The target is the FAS1-like dehydratase domain-containing protein from Actinomycetes.

Target sequence: MAARGAGGGRGVSGADWDQQLADLVGAVGTRLRERTDTVERRHLEDFLAAVDEVDPGSADDEVPPTYVACFLDEPPPLPEAWACGHGWLNGGDRFEHHHPVRVGDTLTSATRLVDVVGKEGRSGRMAILTFETDFVDAEGRTAVRHVGTRIRR
Starting binder sequence: GRSAIKVIIPDDPEKPDIWGAITVDLDRSDEDYEYLLEYYADDDDDDDSIAELRLEILALARSAKSPEEAKEKIRDLLREVLGDASFHIQELNR

The two are predicted to dock like this:
Amino acid sequence: MAARGAGGGRGVSGADWDQQLADLVGAVGTRLRERTDTVERRHLEDFLAAVDEVDPGSADDEVPPTYVACFLDEPPPLPEAWACGHGWLNGGDRFEHHHPVRVGDTLTSATRLVDVVGKEGRSGRMAILTFETDFVDAEGRTAVRHVGTRIRR
Amino acid sequence: GRSAIKVIIPDDPEKPDIWGAITVDLDRSDEDYEYLLEYYADDDDDDDSIAELRLEILALARSAKSPEEAKEKIRDLLREVLGDASFHIQELNR
């Protein structure tokens, strides 16, 4: 059929995938977004009420591990121009806690794309993206570092 | 439904300030689960029992008939494997 125009579909050929992956790899190191959040007592209480198990023994106003996940972007803040494949699968999260975070604290966080790995497996092709978000307190210290893995295919 | 389970556990028993989270959508296709199982299996660490735990959590979530069943089975697994260590299980509705 001679009238096959440019298809704007989301199906991606092997060559298009290779180019999209190369563009995404080239974006490694880019800061993707910054936000500022304040820890509020009611928000902490809502979080605590929503979880089945909570860490033992913290100061009354200290947030439990992983509370800052409430301030992460989901899906990750990847610009459309750097999309590779489609959809998002969640490959997991890791949180490193360096300083206590308490009610009333203001955290500034910035998210970076820190790694991209393409692979072909038995399930098909994958682009494995690693995002790092540092939650910085008012003293300029990284209180929590988040590393998140998200998968496009 | 659009239910998800977030499981939050110590990532390394030797480093108590480091936590991991696994988020599993309960209505994902079998194909999507296979991608996740392959991803977690490929990150093999021979002496890292936490890596095996992630695979077991995915398997339990995949086979569960409801979010409540998934949470109950994952809790039982975590109590057996983690002993007295803390963990979180959170049901997300979206």
């Amino acid at each position: 059929m001679a009238a096959r125009g440019a298809g704007g579909g989301r199906g991606v050929s092997g060559a298009d995938w290779d180019q999209q992956l190369a563009d995404l790899v080239g974006a490694v190191g880019t800061r993707l977004r910054e936000r500022t959040d304040t820890v509020e007592r009611r928000h902490l209480e809502d979080f605590l009420a929503a979880v089945d198990e909570v860490d033992p023994g913290s100061a009354d106003d200290e947030v439990p591990p992983t509370y800052v996940a409430c301030f992460l972007d989901e899906p990750p803040p990847l610009p459309e121009a750097w999309a590779c494949g489609h959809g998002w699968l969640n490959g997991g999260d890791r949180f490193e806690h360096h300083h206590p975070v308490r009610v009333g604290d203001t955290l500034t966080s910035a998210t970076r794309l820190v790694d991209v790995v393409g692979k072909e497996g038995r399930s098909g092709r994958m682009a494995i993206l690693t995002f790092e978000t540092d939650f910085v307190d008012a003293e300029g210290r990284t209180a929590v570092r988040h590393v998140g893995t998200r998968i496009r295919r | 439904g659009r239910s998800a389970i977030k499981v939050i556990i110590p990532d390394d028993p030797e480093k108590p300030d480091i936590w991991g989270a696994i988020t599993v959508d309960l209505d994902r296709s079998d194909e999507d689960y296979e991608y996740l199982l392959e991803y977690y299996a490929d990150d093999d660490d021979d002496d890292d029992s936490i890596a095996e735990l992630r695979l077991e959590i995915l398997a339990l979530a995949r086979s569960a008939k409801s979010p409540e069943e998934a949470k109950e089975k994952i809790r039982d697994l975590l109590r057996e494997v983690l002993g007295d260590a803390s963990f979180h299980i959170q049901e997300l509705n979206r």

Every structure and every effect described here is computed, each effect being judged from how a structure prediction model scores the interface, and none has been measured.

## Variant 1: I18M, E34Q, Y35E

If the binder is given I18M, E34Q and Y35E together, it will likely bind the target far worse than the parent, the best design so far. In the parent, Y35 on the binder's first helix packs against the target's L89, S123, G124, M126 and R153, and its side chain hydrogen-bonds to the backbone of S123. E35 keeps only M126 and R153, adding a salt bridge to R153. Next to it, the backbone hydrogen bond from E34 to S123 is lost in Q34. On strand 2, residue 18 moves from R94 to E96. A plausible reading is that one charge pair does not repay the loss of a broad aromatic surface, though the three replacements cannot be separated. The parent stays as it was.

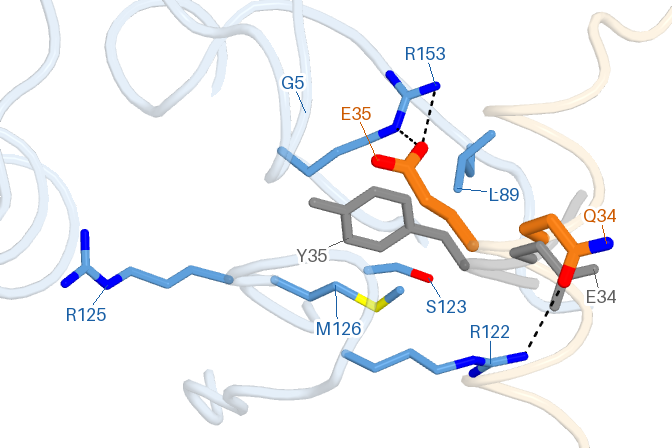
Close-up of Y35E and E34Q, with the old side chains in gray, the new ones in orange and the target's residues, including L89, S123, M126 and R153, in blue. Dashes in these pictures mark polar contacts in a single prediction; the text goes by what most predictions agree on, which may be fewer bonds.

## Variant 2: D17N, R28M, Y35R, Y39H

Relative to the parent, the combination of D17N, R28M, Y35R and Y39H probably binds far worse. The binder shifts on the target, so no loss can be pinned on one side chain. D17, in a loop, gives up its backbone hydrogen bonds to H97. R28, in another loop, had reached the backbone of W88 and packed on L89; M28 does neither. R35 has no steady contact, and H39 is left with a backbone hydrogen bond to R122. One likely factor is that R35 brings positive charge to a surface that already holds the target's R122 and R153. The parent is unchanged.

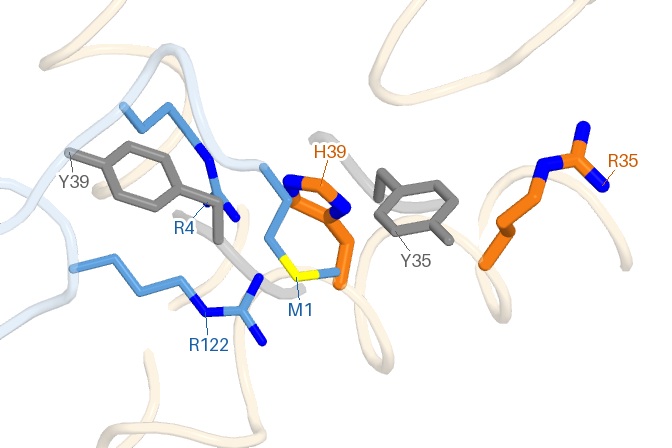
Close-up of Y35R and Y39H, with the old binder laid onto the new pose and the target's R122 among the residues drawn.

## Variant 3: E38Y, Y39F, F87Y, I89F

For the binder in complex with the target, the variant carrying E38Y, Y39F, F87Y and I89F is predicted to be a strongly affinity-reducing change. The model finds no placement it trusts, so the new contacts cannot be read. What was at stake is clear. On helix 1, E38 packs on G121, R122 and M126, and its side chain hydrogen-bonds to S123 and to the backbone of R122 and S123. Beside it, Y39 packs on G91, I128, T149 and I151. Near the far end of the chain, F87 packs on E53, while I89 pairs backbone to backbone with D52. Y38 lacks the negative charge that E38 holds near R122, which may contribute. None of the four is kept.

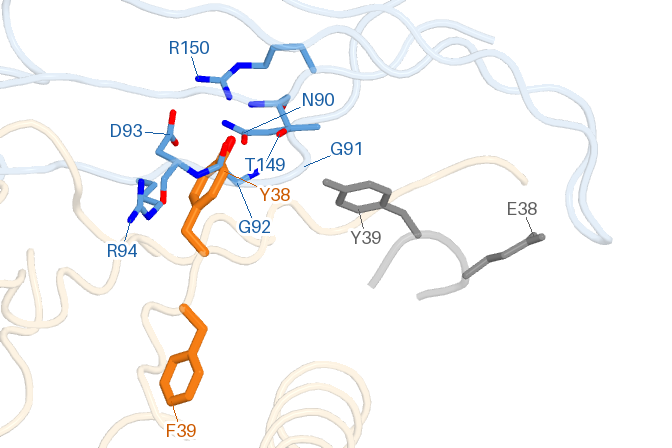
Close-up of E38Y and Y39F, with the variant laid onto the earlier design's pose and the target's G91, T149 and neighboring residues drawn.

## Variant 4: G20A, D42Y, F87Q

Should G20A, D42Y and F87Q be made, recognition of the target will, by prediction, deteriorate. A20, on strand 2, brushes D93 and R94 much as G20 did. Further along helix 1, D42 forms a salt bridge with the target's K119, whereas Y42 only packs on it. Q87 rests on V54 instead of E53. Elsewhere, D17 no longer packs on H97, nor S86 on D55. The lost charge pair at K119 is a reasonable suspect, but not an isolated one. The parent carries on unaltered.

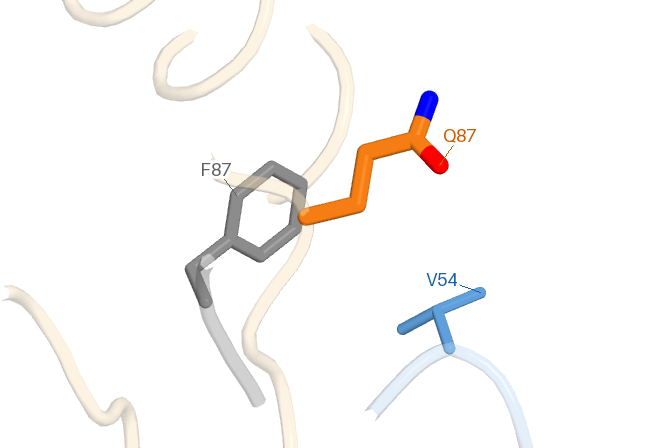
Close-up of F87Q, with the old binder laid onto the new pose and the target's V54 drawn.

## Variant 5: I18W, Y39I, Y40T, I89E

If the binder is given I18W, Y39I, Y40T and I89E, it will likely bind the target far worse. Again the predicted placement is too uncertain to show what the new residues touch. In the parent, I18 packs on R94, Y39 covers G91, I128, T149 and I151, and the side chain of Y40 hydrogen-bonds to the backbone of G91. I89 pairs with D52 through its backbone. E89 would put a negative charge close to the acidic D52, a likely but unproven part of the harm. All four replacements are dropped.

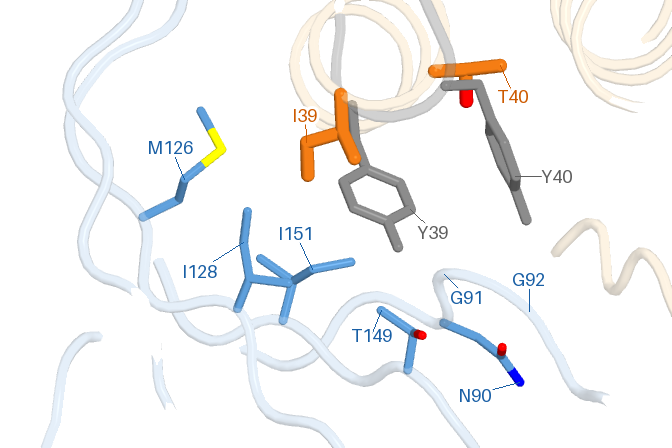
Close-up of Y39I and Y40T, with the target's G91, I128, T149 and I151 among the residues drawn.

## Variant 6: I18W, T23S, E38W

Relative to the parent, I18W, T23S and E38W together probably bind far worse. W18 does gain ground, packing on both R94 and E96. S23, also on strand 2, loses T23's packing on N90. On helix 1, W38 keeps none of E38's contacts with G121, R122, S123 and M126. The salt bridge from D11 to R94 disappears as well, along with packing by D17 and R28. Tryptophan is bulky and uncharged, so it probably cannot stand in for glutamate at position 38. The parent remains in place.

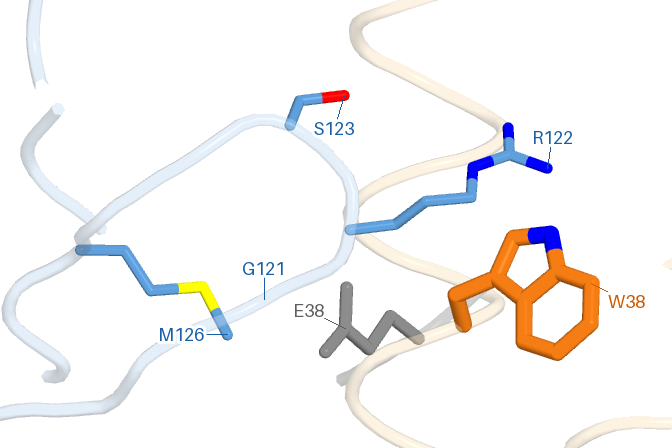
Close-up of E38W, with the target's G121, R122, S123 and M126 drawn.

## Variant 7: E38D, R75K, F87L, I89E

For the binder in complex with the target, the variant with E38D, R75K, F87L and I89E is predicted to be an affinity-reducing change. Two of the replacements are conservative in their contacts: D38 keeps its hydrogen bonds to S123 and to the backbone of R122 and S123, losing M126, and K75, on helix 3, keeps the salt bridge to D52. L87, by contrast, hardly reaches E53, and E89 gives up its backbone pairing with D52. Acidic E89 near acidic D52 may again be unfavorable, although contacts by D17, R28 and S86 are lost too. The parent stands.

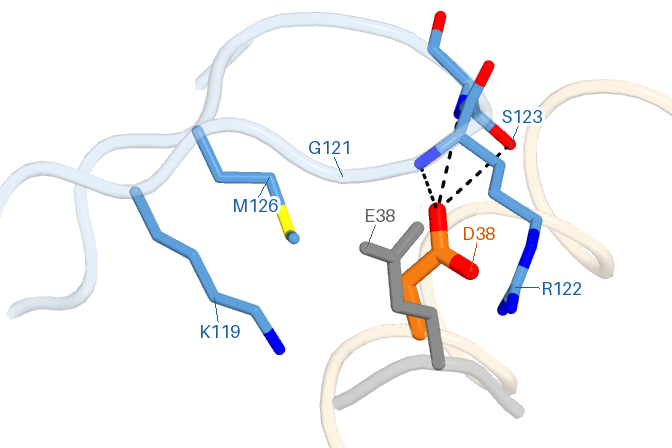
Close-up of E38D, with the target's K119, G121, R122, S123 and M126 drawn.

## Variant 8: E31D, Y39H, H88M

Should E31D, Y39H and H88M be made, recognition of the target will, by prediction, improve. Residue 31, on helix 1, has no steady contact before or after. H39 gives up I128 and T149 but still packs on G91 and I151, and its side chain hydrogen-bonds to the backbone of G91. On strand 3, H88 packs on V54, while M88 packs on V51, P64 and P65. Y40 and E91 also gain hydrogen bonds, to G92 and A50. Methionine's nonpolar side chain probably suits the valine and prolines, but the gain belongs to the set. D31, H39 and M88 all enter the parent.

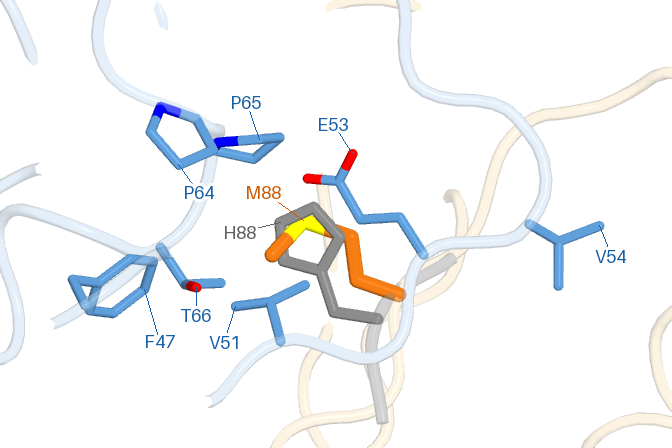
Close-up of H88M, with the target's V51, V54, P64 and P65 among the residues drawn.

## Variant 9: W19E, A21V, S29P

If the binder is given W19E, A21V and S29P, it will likely bind the target far worse. W19, on strand 2, packs on P65 and pairs backbone to backbone with F95; E19 only grazes this region. V21 packs on D93 and F95 but loses A21's backbone pairing with D93. Residue 29 touches nothing in either design. Charged glutamate is presumably a poor substitute for tryptophan's large nonpolar surface against P65. The parent keeps W19, A21 and S29.

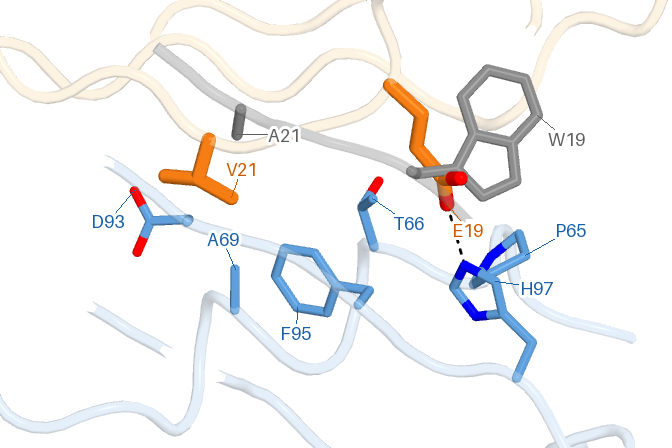
Close-up of W19E and A21V, with the target's P65, D93, F95 and H97 among the residues drawn.

## Variant 10: D11E, G20R, E34N, Q90R

Relative to the parent, the variant with D11E, G20R, E34N and Q90R is predicted to bind better. E11 preserves the salt bridge to R94. R20 packs on R94, which G20 hardly met. N34 loses E34's salt bridge to R122 but keeps the backbone hydrogen bond to S123. R90, on strand 3, packs on F47, A50 and V51, just as Q90 did. Helix 1 loses hydrogen bonds from H39 and Y40, while H39 gains I128. These contacts do not clearly explain the predicted improvement. All four replacements join the parent.

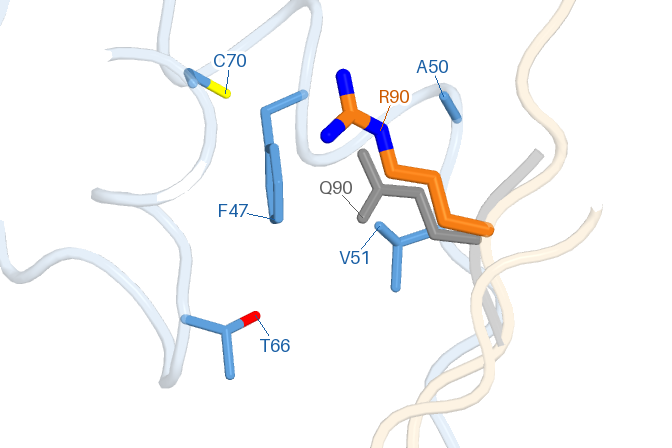
Close-up of Q90R, with the target's F47, A50 and V51 among the residues drawn.

## Variant 11: Y35W, E38V, R75E

For the binder in complex with the target, the variant with Y35W, E38V and R75E is predicted to be a strongly affinity-reducing change. The binder shifts, and neither W35 nor V38 finds a steady contact. D32 loses its salt bridge to R153, and N34 its bond to S123. E75 merely grazes V54, where R75 had a salt bridge to D52. Reversing the charge opposite D52 probably hurts, though the damage on helix 1 is just as visible. The parent is retained.

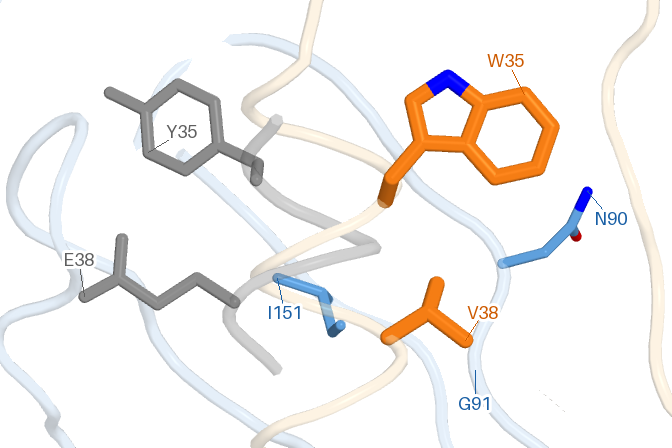
Close-up of Y35W and E38V, with the old binder laid onto the new pose and the target's N90, G91 and I151 drawn.

## Variant 12: W19Q, D27E, Y35F, L36R

Should W19Q, D27E, Y35F and L36R be made, recognition of the target will, by prediction, deteriorate sharply. No reliable placement emerges, so only the parent's contacts can be discussed. W19 packs on P65 and H97, Y35 has its broad patch around S123, and L36 packs on L89; D27 touches nothing. F35 keeps the aromatic ring but lacks the polar group needed for a side-chain hydrogen bond to S123's backbone, a possible contributor. The parent does not change.

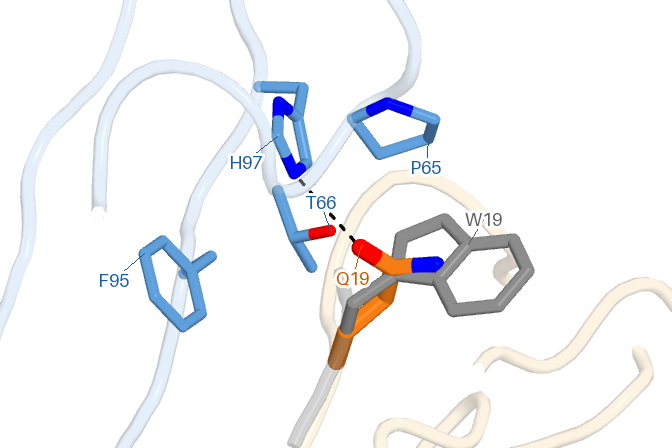
Close-up of W19Q, with the target's P65, T66, F95 and H97 drawn.

## Variant 13: R20N, A21R, Y40I

If the binder is given R20N, A21R and Y40I, it will likely bind the target about as well as the parent does. N20 loses the packing on R94. R21 keeps the backbone pairing with D93 and adds a salt bridge to it, but sits near the like-charged R150. I40 loses Y40's packing on G91, and R75 its salt bridge to D52. Gains and losses perhaps offset each other. With no predicted advantage, the parent is kept.

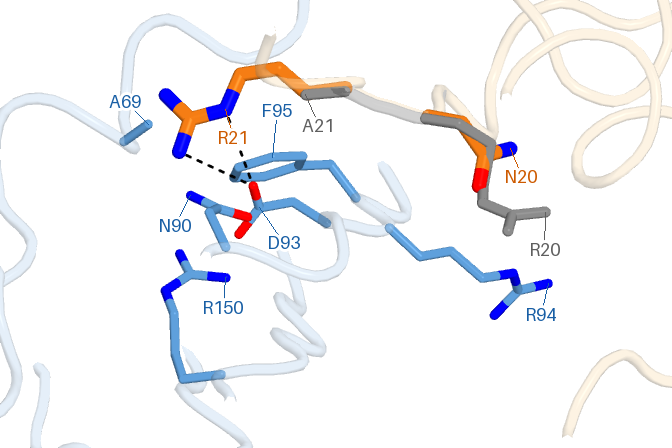
Close-up of A21R and R20N, with the target's D93, R94 and R150 among the residues drawn.

## Variant 14: I8V, L36E, E38D

Relative to the parent, I8V, L36E and E38D together probably bind about the same. V8, on strand 1, still packs on T66. E36 scarcely touches L89, on which L36 had packed. D38 loses M126 and S123 but forms a salt bridge with R122 and a backbone hydrogen bond to K119. H39 and Y40 regain hydrogen bonds to the backbone of G91 and G92, while N34 loses its bond to S123. Aspartate's retained negative charge near R122 may help explain the tolerance. The parent is not replaced.

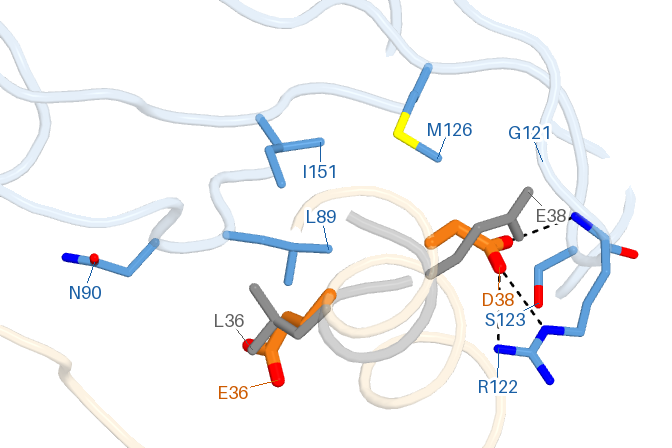
Close-up of E38D and L36E, with the target's L89, R122, S123 and M126 among the residues drawn.

## Variant 15: I8P, D17A, Y35L, E38Y

For the binder in complex with the target, the variant with I8P, D17A, Y35L and E38Y is predicted to be a strongly affinity-reducing change. The model cannot place it with confidence. The parent's I8 packs on T66, D17 holds H97 through its backbone, and Y35 and E38 together cover the surface around S123. L35 and Y38 take away an aromatic ring and a negative charge there, which probably matters, but the shares of P8 and A17 are unknown. The parent persists.

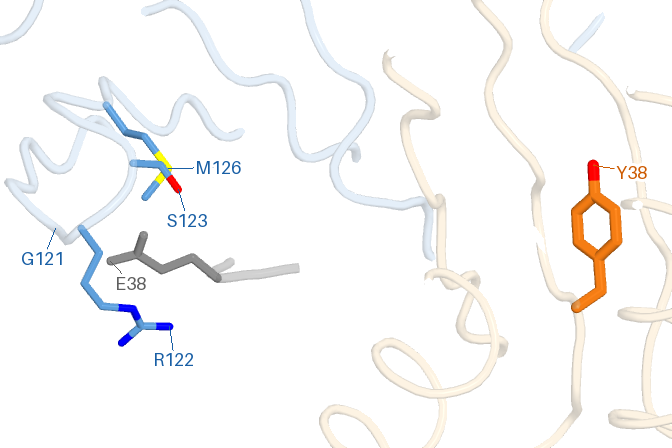
Close-up of E38Y, with the variant laid onto the earlier design's pose and the target's G121, R122, S123 and M126 drawn.

## Variant 16: T23Q, K71H, R75N, M88K

Should T23Q, K71H, R75N and M88K be made, recognition of the target will, by prediction, deteriorate. Q23 still packs on N90, and H71, on helix 3, gains a hydrogen bond to D52. N75, however, has no steady contact, and K88 keeps V51 but loses P65. Uncharged asparagine cannot restore R75's salt bridge to D52, a likely part of the cost. The parent is again preserved.

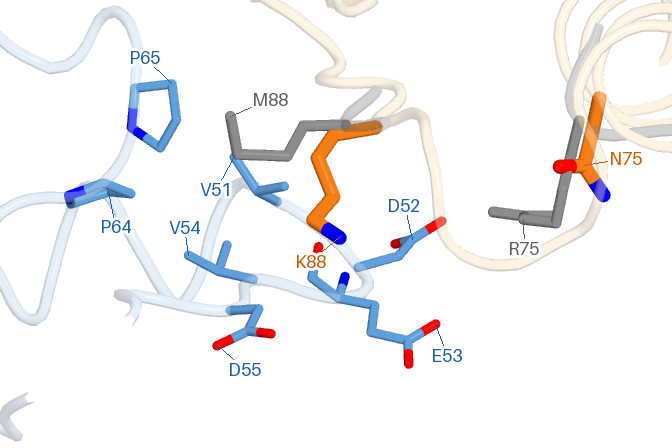
Close-up of M88K and R75N, with the target's V51, D52 and P65 among the residues drawn.

## The best design

The best design overall is the parent as variant 10 left it. It differs from the starting binder by D11E, G20R, E31D, E34N, Y39H, H88M and Q90R, and its affinity for the target is predicted to be higher than the starting binder's.

Final binder sequence: GRSAIKVIIPEDPEKPDIWRAITVDLDRSDDDYNYLLEHYADDDDDDDSIAELRLEILALARSAKSPEEAKEKIRDLLREVLGDASFMIRELNR

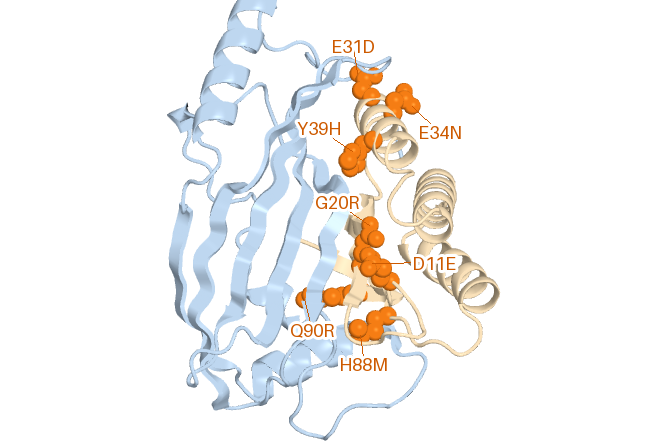
The whole final complex, with the target in pale blue, the binder in pale orange and the side chains that differ from the start as orange spheres.

## What this target wants from a binder

The predictions favor a first helix with tyrosine at 35 and an acid at 38. Glutamate, arginine, tryptophan, phenylalanine and leucine at 35 all appear in much weaker variants, always alongside other replacements. At 38, tyrosine, tryptophan and valine share that fate, while aspartate keeps many of the contacts and occurs once in a weaker variant and once in one that holds level. Histidine at 39 belongs to an improved set, though it did not rescue an earlier one. An acid at 42 can pair with K119.

On strand 2, tryptophan at 19 is favored against P65 and H97; glutamate and glutamine there both accompany large predicted losses. An acid at 11, aspartate or glutamate, can pair with R94.

Around D52, a positive side chain at 75 is favored, and acidic or uncharged ones are best avoided. Position 89 pairs through its backbone, and glutamate or phenylalanine there appears only in weaker variants. Methionine at 88 seems to suit V51 and the prolines better than lysine does, and arginine at 90 packs on F47, A50 and V51.

Some positions look more forgiving: valine at 8, asparagine at 20, arginine at 21, glutamate at 36 and isoleucine at 40 all occur in variants predicted to match their parent. Because replacements were always combined, these remain leanings, not proofs, for any single residue.